# Designing a minibinder against a Lactiplantibacillus plantarum glycosyltransferase

The surface that the binder covers combines a polar helix face, a short loop, the edge of a strand and a largely nonpolar patch beside a second helix. It belongs to a family 2 glycosyltransferase from Lactiplantibacillus plantarum, and the binder is an 80-residue miniprotein.

Target sequence: MQVQVSVIVAAYNEEHWLRRCLTSLKKQTLAALEVIIVDDGSTDGTAAICDQYCERWPHLFRVIHQRNQGQGPARNAGITAAHGRYLGFVDADDWVEPTMYATLAATAENVFRIFSRVFAGRLRTCLESFQEYSQEG

Starting binder: MKNWEIEVLGVEKEYLNYKVKLRMTNKKTGRKYIVDVYVLPNGRTMIVLGQPPQAGVSEEEAIEEAERIAKEAVEAYKKQ

Computed backbone of the complex, before any changes:
């Protein structure tokens, strides 16, 4: 199966929140999804959590363990490893609704980028319009 | 596809990869969208989905054109 969406999760010392994040990605209804976790030199239980998810769901999760370099380099390592046509970024201390990526992948009707905030327990659909930057005509 | 106008807003090198920011205008409606495309060293491209939710791109041809323009913009940037 070809990967459609690659979700990058850069993690540094997120042992308290990472399971919630990764579980929300495991629950995604999109089948053509991969999750690339970049453990950026964590010193707490983060690395073990990454390994556990990769062992349990090896067709969904991959982990890159690296020396701490910061969020930018960690995200770039994930991007380089990605196989999807589309990229998603999810913060290691956040979570996403189960239909998030299936909805985004299935409902690309217009060239329109919605800038919106993820709300805990809520999903905003791609039918919501995002006001574009004003252009003085 | 003549339904879309695509303008390169900028190119930024991020370590080994390039991030190209595009403005895509639907000529029929006048609506404008910001689309980020990553271009990798091997020429592969990936379109960034919004942190969610994201409005979709409705035409495969528009997506392919955006990817082509992003790769061209990176090549121009490299020659500065």
């Amino acid at each position: 199966m070809q990967v459609q969406v690659s979700v990058i999760v850069a993690a540094y010392n997120e042992e308290h929140w990472l399971r919630r994040c990764l579980t929300s990605l495991k629950k995604q209804t999109l089948a053509a999804l991969e999750v690339i976790i970049v453990d950026d030199g964590s010193t707490d239980g983060t690395a073990a959590i990454c390994d556990q998810y990769c062992e349990r769901w090896p067709h969904l999760f991959r982990v890159i363990h690296q020396r701490n370099q910061g969020q930018g380099p960690a995200r770039n390592a994930g991007i380089t490893a990605a196989h999807g046509r589309y990229l998603g970024f999810v913060d290691a201390d956040d979570w996403v609704e189960p239909t998030m990526y299936a909805t985004l992948a299935a409902t690309a009707e217009n060239v329109f980028r919605i800038f919106s905030r993820v709300f805990a327990g809520r999903l905003r659909t791609c039918l919501e319009s995002f006001q574009e930057y004003s252009q003085e005509g | 596809m003549k339904n879309w106008e695509i303008e390169v807003l900028g190119v930024e090198k991020e370590y080994l990869n390039y991030k190209v920011k595009l403005r895509m205008t639907n000529k029929k409606t006048g609506r404008k969208y910001i689309v980020d495309v990553y271009v990798l060293p091997n020429g592969r491209t990936m379109i960034v989905l919004g942190q969610p939710p994201q409005a979709g791109v409705s035409e495969e041809e528009a997506i392919e054109e955006a990817e082509r323009i992003a790769k061209e913009a990176v090549e121009a940037y490299k020659k500065q």

Every structure and outcome here is computed, and none is measured in an assay. Each trial edits the current lead, meaning the best binder so far, and is compared with it. At first, that is the starting design.

## The polar helix and the strand edge

What does Trp4Phe + Asn17Gln + Gly50Gln do? Predicted binding is weaker, and the variant has no reliable placement on the target. Trp4 had no steady contact and Gly50 only grazed target Leu104, but Asn17, on the binder's second strand, hydrogen-bonded to target Asn76 and Thr80. Glutamine's extra carbon may carry the amide past those partners, though the edits cannot be separated.

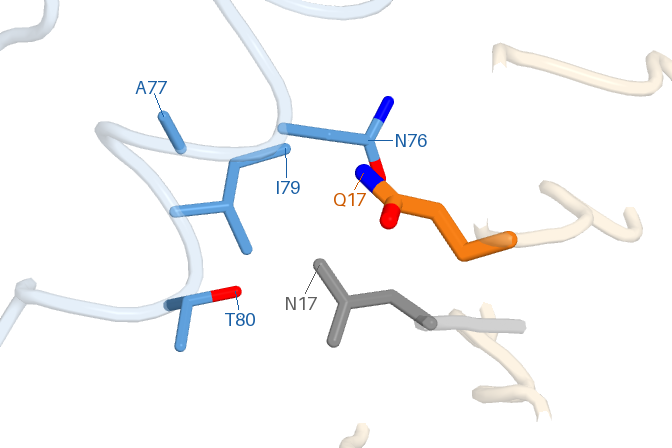
Asn17Gln laid onto the earlier pose near target Asn76 and Thr80, with the old side chain gray, the new one orange and target residues blue. Throughout, dashed lines are the polar contacts of just the one model drawn; only those that persist from model to model count as bonds in the text.

How does Tyr38Ala + Leu49Tyr fare? Predicted affinity is lower. Tyr38, on the third strand, covered target Ile79, Leu87 and Phe89. Leu49, in the first helix, nestled among target Val5, Tyr86, Tyr101 and Leu104 while its backbone bonded to target Leu87. The new pose is uncertain, but alanine probably leaves a gap, and tyrosine may overfill leucine's site.

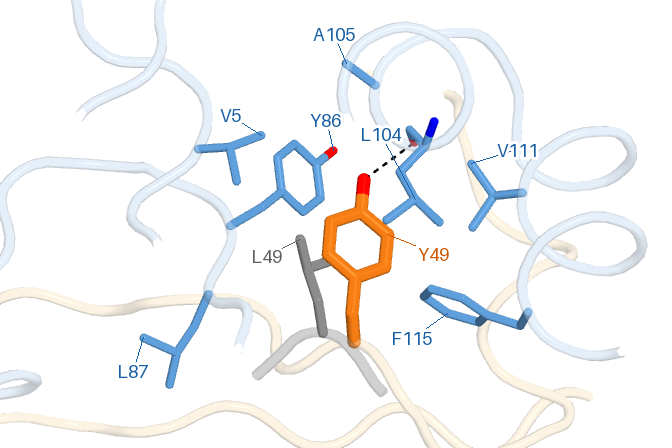
Leu49Tyr among target Val5, Tyr86, Leu87 and Leu104.

What follows from Lys32Asn + Ile63Ala? Predicted binding is about the same, and the lead stays. Strand residue Lys32 brushed target Glu132 and Gln135, whereas asparagine makes no steady contact. In the second helix, Ile63 grazed target Arg85 and Tyr86, and alanine grazes only the arginine. The pose shifts, but such marginal contacts apparently contribute little.

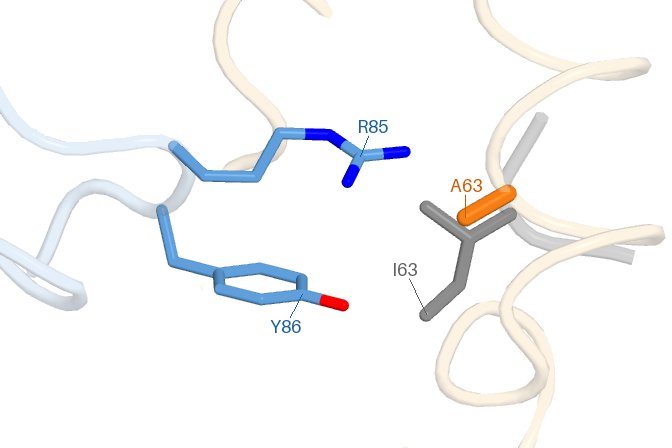
Ile63Ala near target Arg85 and Tyr86, with the old binder laid onto the new pose.

What is the effect of Tyr33Met + Ile47Tyr + Pro53Phe? The combination is expected to reduce affinity, and it leaves the binding mode unresolved. Tyr33 and Pro53 had little or no contact. Loop residue Ile47, however, paired its backbone with target Arg85 and Leu87 and leaned on target Tyr86. Losing a compact, β-branched side chain that favors an extended backbone could disturb this pairing.

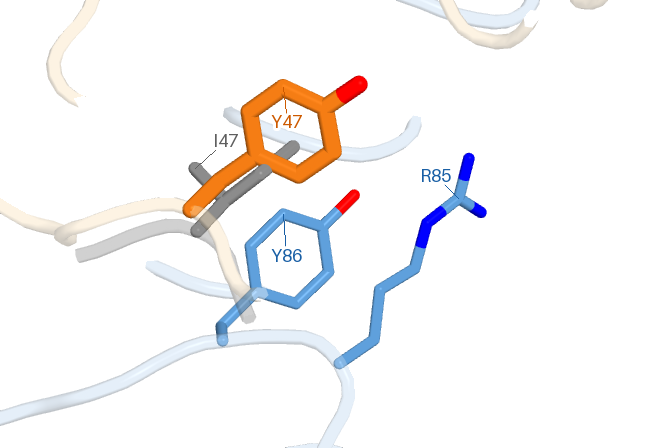
Ile47Tyr beside target Arg85 and Tyr86.

And Arg44Ile + Ala55Tyr + Glu64Met? Binding is predicted to be weaker, with no dependable pose. Loop residue Arg44 lay against target His83 and hydrogen-bonded to the backbone of target Ala82, His83 and Gly84, which an isoleucine side chain cannot do. Helical Ala55 and Glu64 only skimmed target Phe112 and Arg85, respectively, although the added bulk at 55 could also matter.

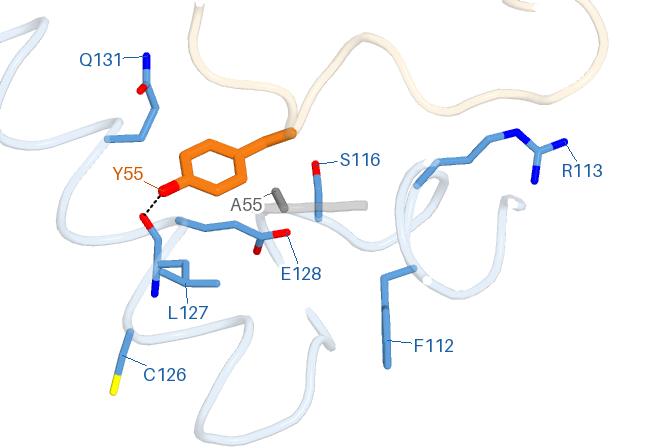
Ala55Tyr near target Phe112, Arg113 and Ser116.

## The binder's strands and loops

What happens with Tyr33Trp + Ile34Pro + Val35Ile, all in the third strand? Predicted affinity is essentially unchanged, so the lead is kept. Tyr33 had grazed target Glu132 and Ile34 had rested on target Tyr133. In the shifted pose, none of the new residues touches the target steadily. Even proline, usually awkward in a strand, is tolerated, suggesting that these contacts are dispensable.

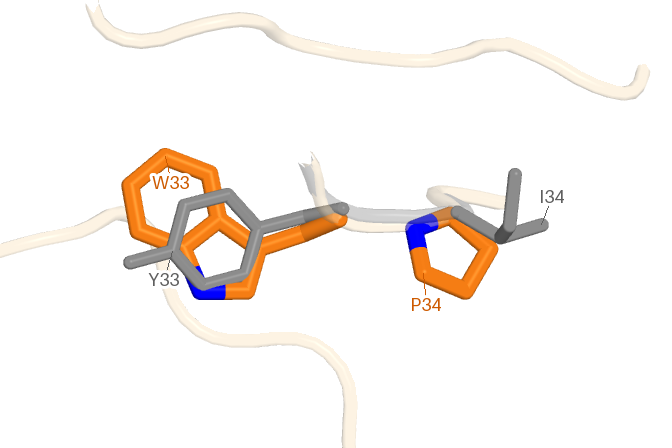
Tyr33Trp + Ile34Pro, with the old binder laid onto the new pose and no target residue close enough to draw.

Where does Tyr15His + Ile47Asp leave the design? Its predicted binding is weaker, and its position on the target is in doubt. Loop residue Tyr15 covered target Gly72, Pro73 and Asn76, and histidine offers a smaller, more polar ring. Aspartate at 47 would put a charge where isoleucine met target Tyr86, and it favors strand pairing less. Either edit could be responsible.

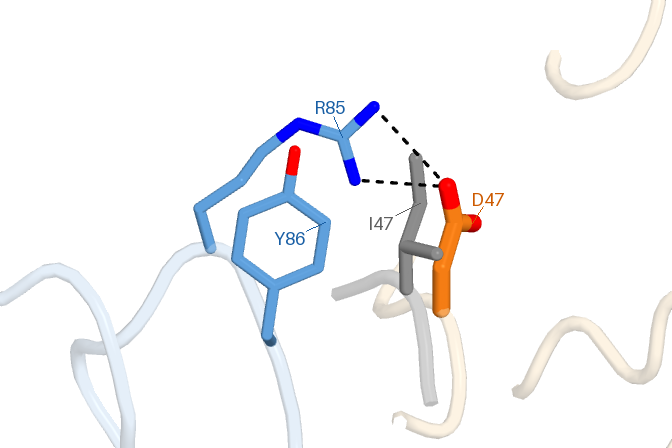
Ile47Asp next to target Arg85 and Tyr86.

What about Tyr15His + Leu49Arg? This pair is expected to reduce affinity and yields no trustworthy pose. Arginine would bring a charge into Leu49's nonpolar site around target Val5 and Leu104, where burial is likely to be costly. Since Tyr15His is shared with the previous trial, it could also account for both results.

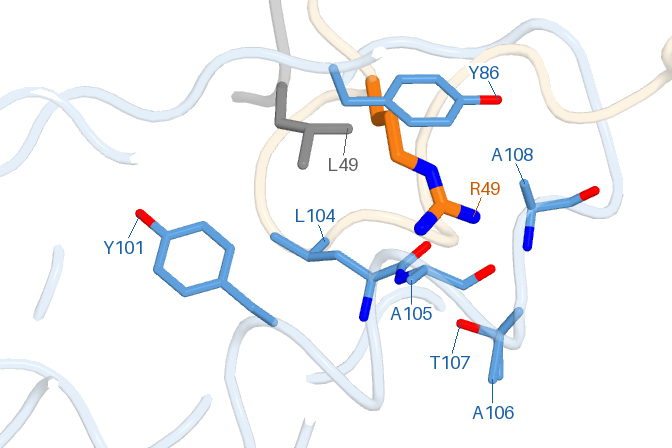
Leu49Arg laid onto the earlier pose near target Tyr86, Tyr101 and Leu104.

How does Tyr38Leu + Glu60Met compare? Predicted binding holds about level, and the lead stays. Leu38 keeps contact with target Ile79 but gives up Leu87 and Phe89. Met60, in the second helix, loses glutamate's salt bridge to target Arg85. As the pose shifts, binder Met46 leaves target Ile79 and Ala82, while binder Leu40 settles onto that isoleucine, perhaps compensating. Neither the ring at 38 nor this salt bridge appears essential.

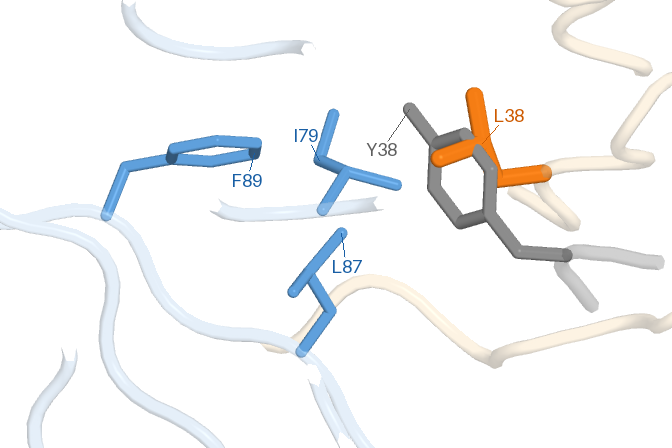
Tyr38Leu with target Ile79, Leu87 and Phe89.

What comes of Tyr15Met + Arg44Tyr? Predicted affinity is lower, and no pose can be assigned with confidence. Methionine lacks the flat ring that lay over target Pro73. Tyrosine, like isoleucine before it, cannot reproduce Arg44's array of hydrogen-bond donors facing the backbone of the target loop. Both losses are plausible causes.

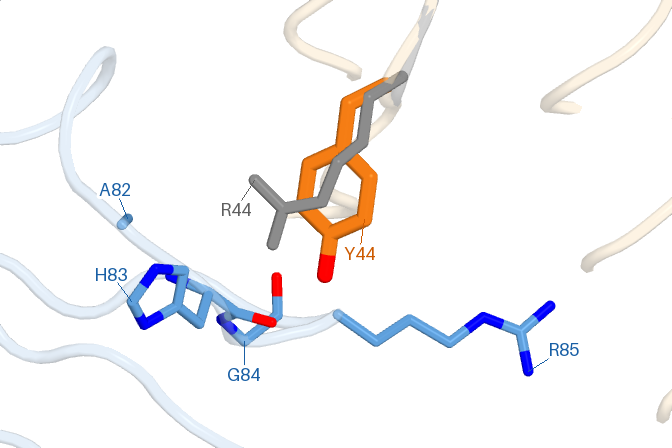
Arg44Tyr laid onto the earlier pose beside target Ala82, His83 and Gly84.

What does Met46Tyr + Gln51Asp + Glu67Tyr bring? It brings weaker predicted binding and an uncertain placement. Flexible Met46, in the loop before the first helix, fitted against target Ile79, Ala82, Gly84, Arg85 and Leu87, where a large ring may not fit. Tyrosine at 67 also removes a salt bridge from the second helix to target Arg85. Gln51 had only brushed target Phe89 and Val90.

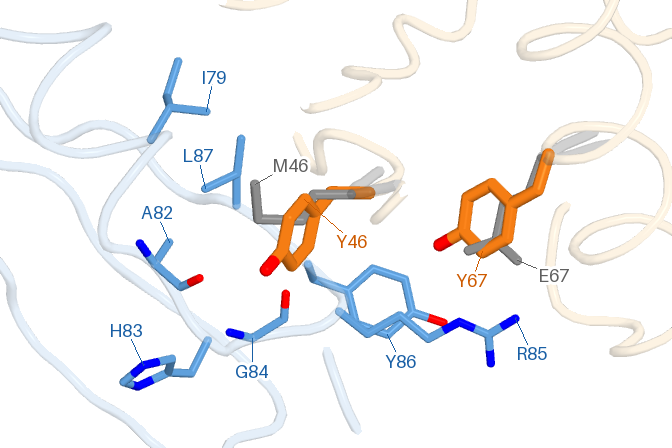
Met46Tyr + Glu67Tyr laid onto the earlier pose near target Ile79, Arg85 and Leu87.

How does the design respond to Leu40Tyr + Ala62Leu? Affinity is predicted to be lower, without a credible pose. Loop residue Leu40 lightly touched target Ile79 and Thr80, and helical Ala62 had no steady contact. Both edits add bulk, which might crowd the interface or the binder's own fold, but the contacts do not explain the result.

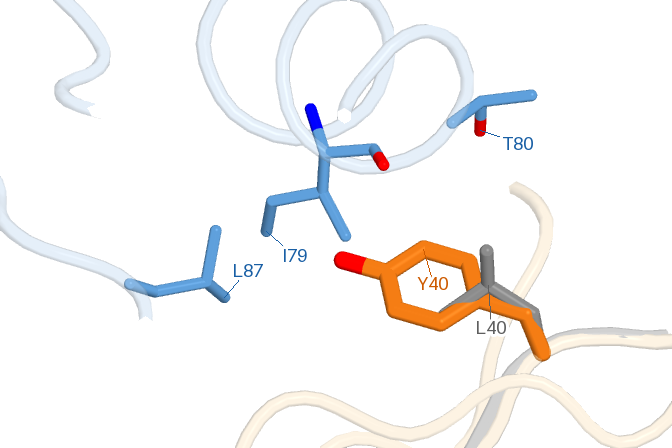
Leu40Tyr laid onto the earlier pose near target Ile79, Thr80 and Leu87.

## Around the binder's first helix

What is the result of Met46Pro + Pro52Leu? Predicted binding is stronger, and this variant becomes the current lead. Of methionine's target partners, Pro46 keeps only Leu87, and Leu52 makes no steady contact. The pose shifts: binder Leu40 now rests on target Ile79 and Thr80, and binder Asn17 gains a hydrogen bond to the backbone of target Asn76, while binder Tyr38 leaves target Phe89. Proline may stiffen the loop ahead of the paired backbone, and leucine may suit the helix better. Neither edit can be credited alone.

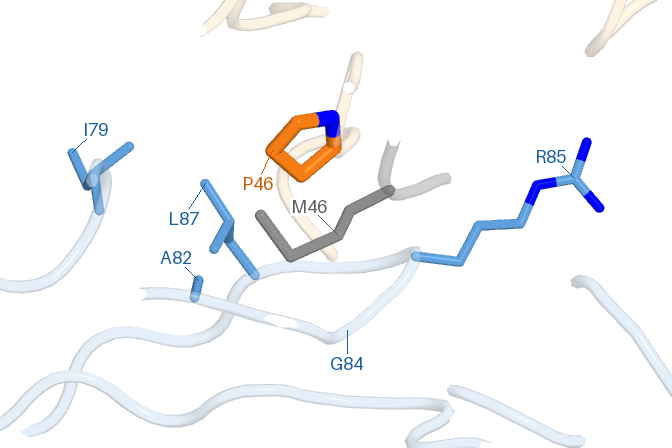
Met46Pro with target Ile79, Ala82, Arg85 and Leu87.

What does Gln51Ser + Pro53Val + Ser58Thr do to this lead? Predicted affinity is much higher, and all three edits are carried forward. Pro53 only grazed target Thr107, whereas Val53 sits against both Leu104 and Thr107. Position 51 has no steady contact before or after. In the following loop, Thr58 skims target Thr107, Ala108 and Glu109, where serine skimmed Ala108 and Phe112. Binder Pro41 also comes to rest on target Thr80. Valine's compact nonpolar fit is a plausible contributor, though it is not isolated.

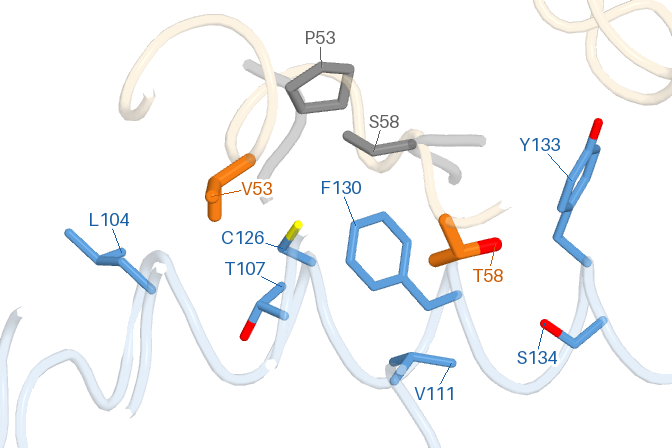
Ser58Thr + Pro53Val with target Leu104, Thr107 and Val111.

## Along the target's helices

How does Asn17Thr + Lys28Arg turn out? Predicted binding is weaker, so the lead stays. Thr17 still touches target Thr80 and hydrogen-bonds to target Asn76, but loses the bonds to Thr80 and to the Asn76 backbone. Binder Glu14 now bonds to that asparagine through its backbone instead of its side chain. Loop position 28 stays clear of the target, so the likelier cause is that a short hydroxyl side chain cannot bridge the partners that the amide did.

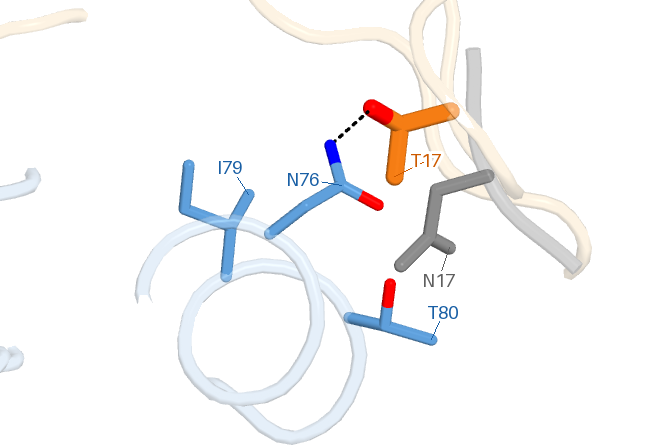
Asn17Thr facing target Asn76, Ile79 and Thr80.

What follows from Tyr15Val + Asn17Tyr? The pair is expected to reduce affinity sharply, and no convincing pose remains. Valine would cover less of target Pro73 and Asn76 than Tyr15 did, while a large ring replaces the amide bonded to target Asn76 and Thr80. Together they probably undo the fit along this helix.

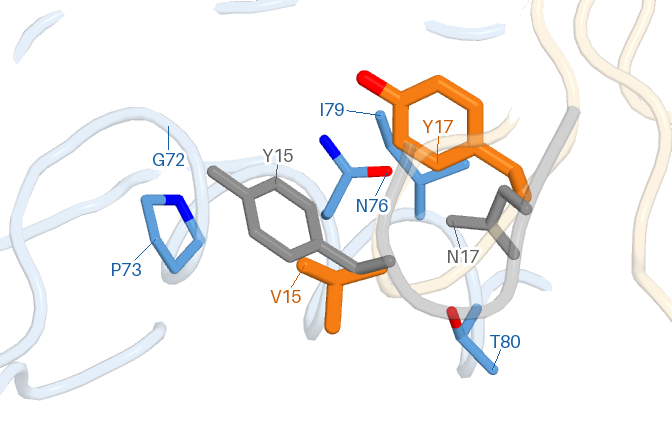
Asn17Tyr + Tyr15Val laid onto the earlier pose near target Pro73, Asn76 and Thr80.

And Glu14Asn + Val53Ile + Glu59Phe? Predicted affinity is far lower, with the placement unresolved. Glu14, on the first strand, hydrogen-bonded to target Asn76, which the shorter asparagine may not reach. Isoleucine could crowd valine's site at target Leu104 and Thr107. Loop residue Glu59 had no steady contact. These contacts do not readily explain so large a drop.

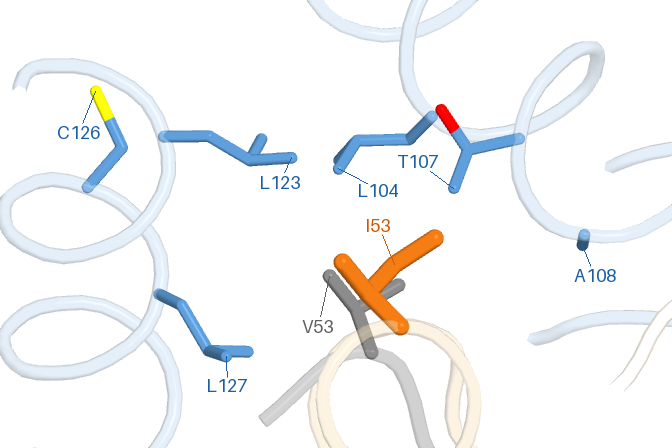
Val53Ile near target Leu104, Thr107 and Ala108.

What is the effect of Gly10Asp + Gly50Met? The pair is expected to enhance affinity, and it becomes the current lead. Neither glycine touched the target steadily in the previous lead, and Asp10, on the first strand, does not either. Met50 reaches from the first helix to target Leu104 and Val118. A flexible nonpolar chain suits that surface, perhaps better than the polar glutamine tried earlier, although an indirect effect of Asp10 remains possible.

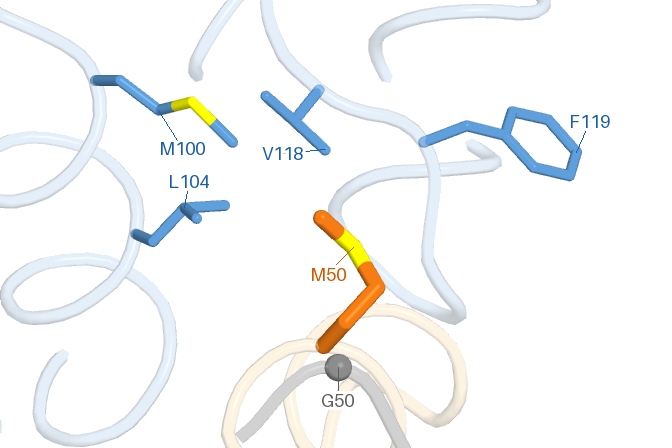
Gly50Met with target Met100, Leu104, Val118 and Phe119.

What happens with Tyr15Arg + Tyr38Phe + Pro41Tyr? Predicted binding is much weaker, and the pose is unreliable. Arginine replaces the ring over target Pro73 and Asn76, and a bulky tyrosine replaces the loop proline against target Thr80. Phenylalanine removes only a hydroxyl from the side chain meeting target Ile79 and Leu87. Since leucine was tolerated at 38, the other edits are likelier causes.

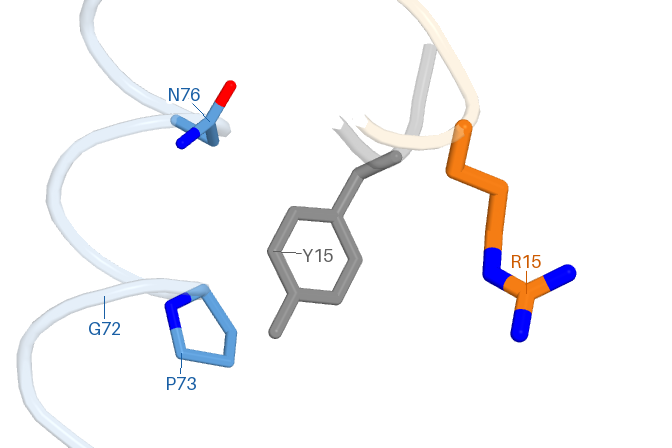
Tyr15Arg laid onto the earlier pose near target Gly72, Pro73 and Asn76.

## What this target wants

The best design carries Gly10Asp + Met46Pro + Gly50Met + Gln51Ser + Pro52Leu + Pro53Val + Ser58Thr. Its predicted binding is far stronger than that of the starting binder, and its interface is modelled with confidence.

Final binder: MKNWEIEVLDVEKEYLNYKVKLRMTNKKTGRKYIVDVYVLPNGRTPIVLMSLVQAGVTEEEAIEEAERIAKEAVEAYKKQ

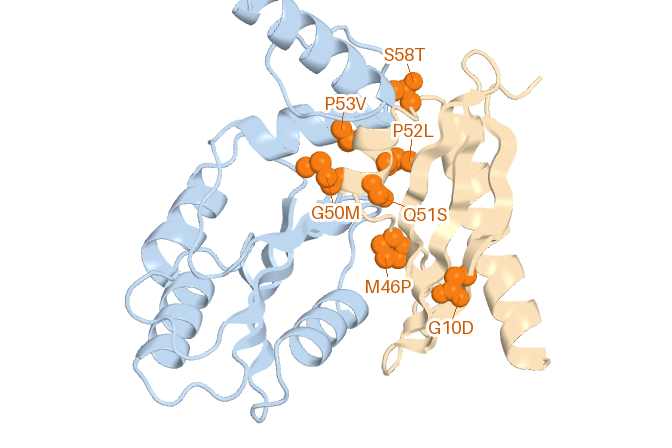
The whole final complex, with the target pale blue, the binder pale orange and the side chains that differ from the start as orange spheres.

Along the target's polar helix, the predictions favor an aromatic ring at binder position 15 over target Pro73, and asparagine at 17 bridging target Asn76 and Thr80. Binder Glu14 adds a hydrogen bond, while binder Tyr38, Leu40 and Pro41 cover the surface around target Ile79 and Thr80.

At the loop and strand edge, they favor binder Arg44 bonding to the backbone of target His83, a compact proline at 46, and Ile47 and Leu49 pairing with the target backbone. Binder Glu60 and Glu67 form salt bridges to target Arg85, although the one from Glu60 appears dispensable.

On the nonpolar patch, they favor aliphatic side chains of moderate size: binder Leu49, Met50 and Val53 surround target Leu104, and in the final model binder Leu52 meets target Tyr86.

The predictions argue against replacing binder Tyr15, Asn17 or Arg44, against charges at 47 or 49, and against large rings at 40, 41, 46, 47, 49 or 53. Every edit was tested alongside others, so these preferences remain inferences for any single position.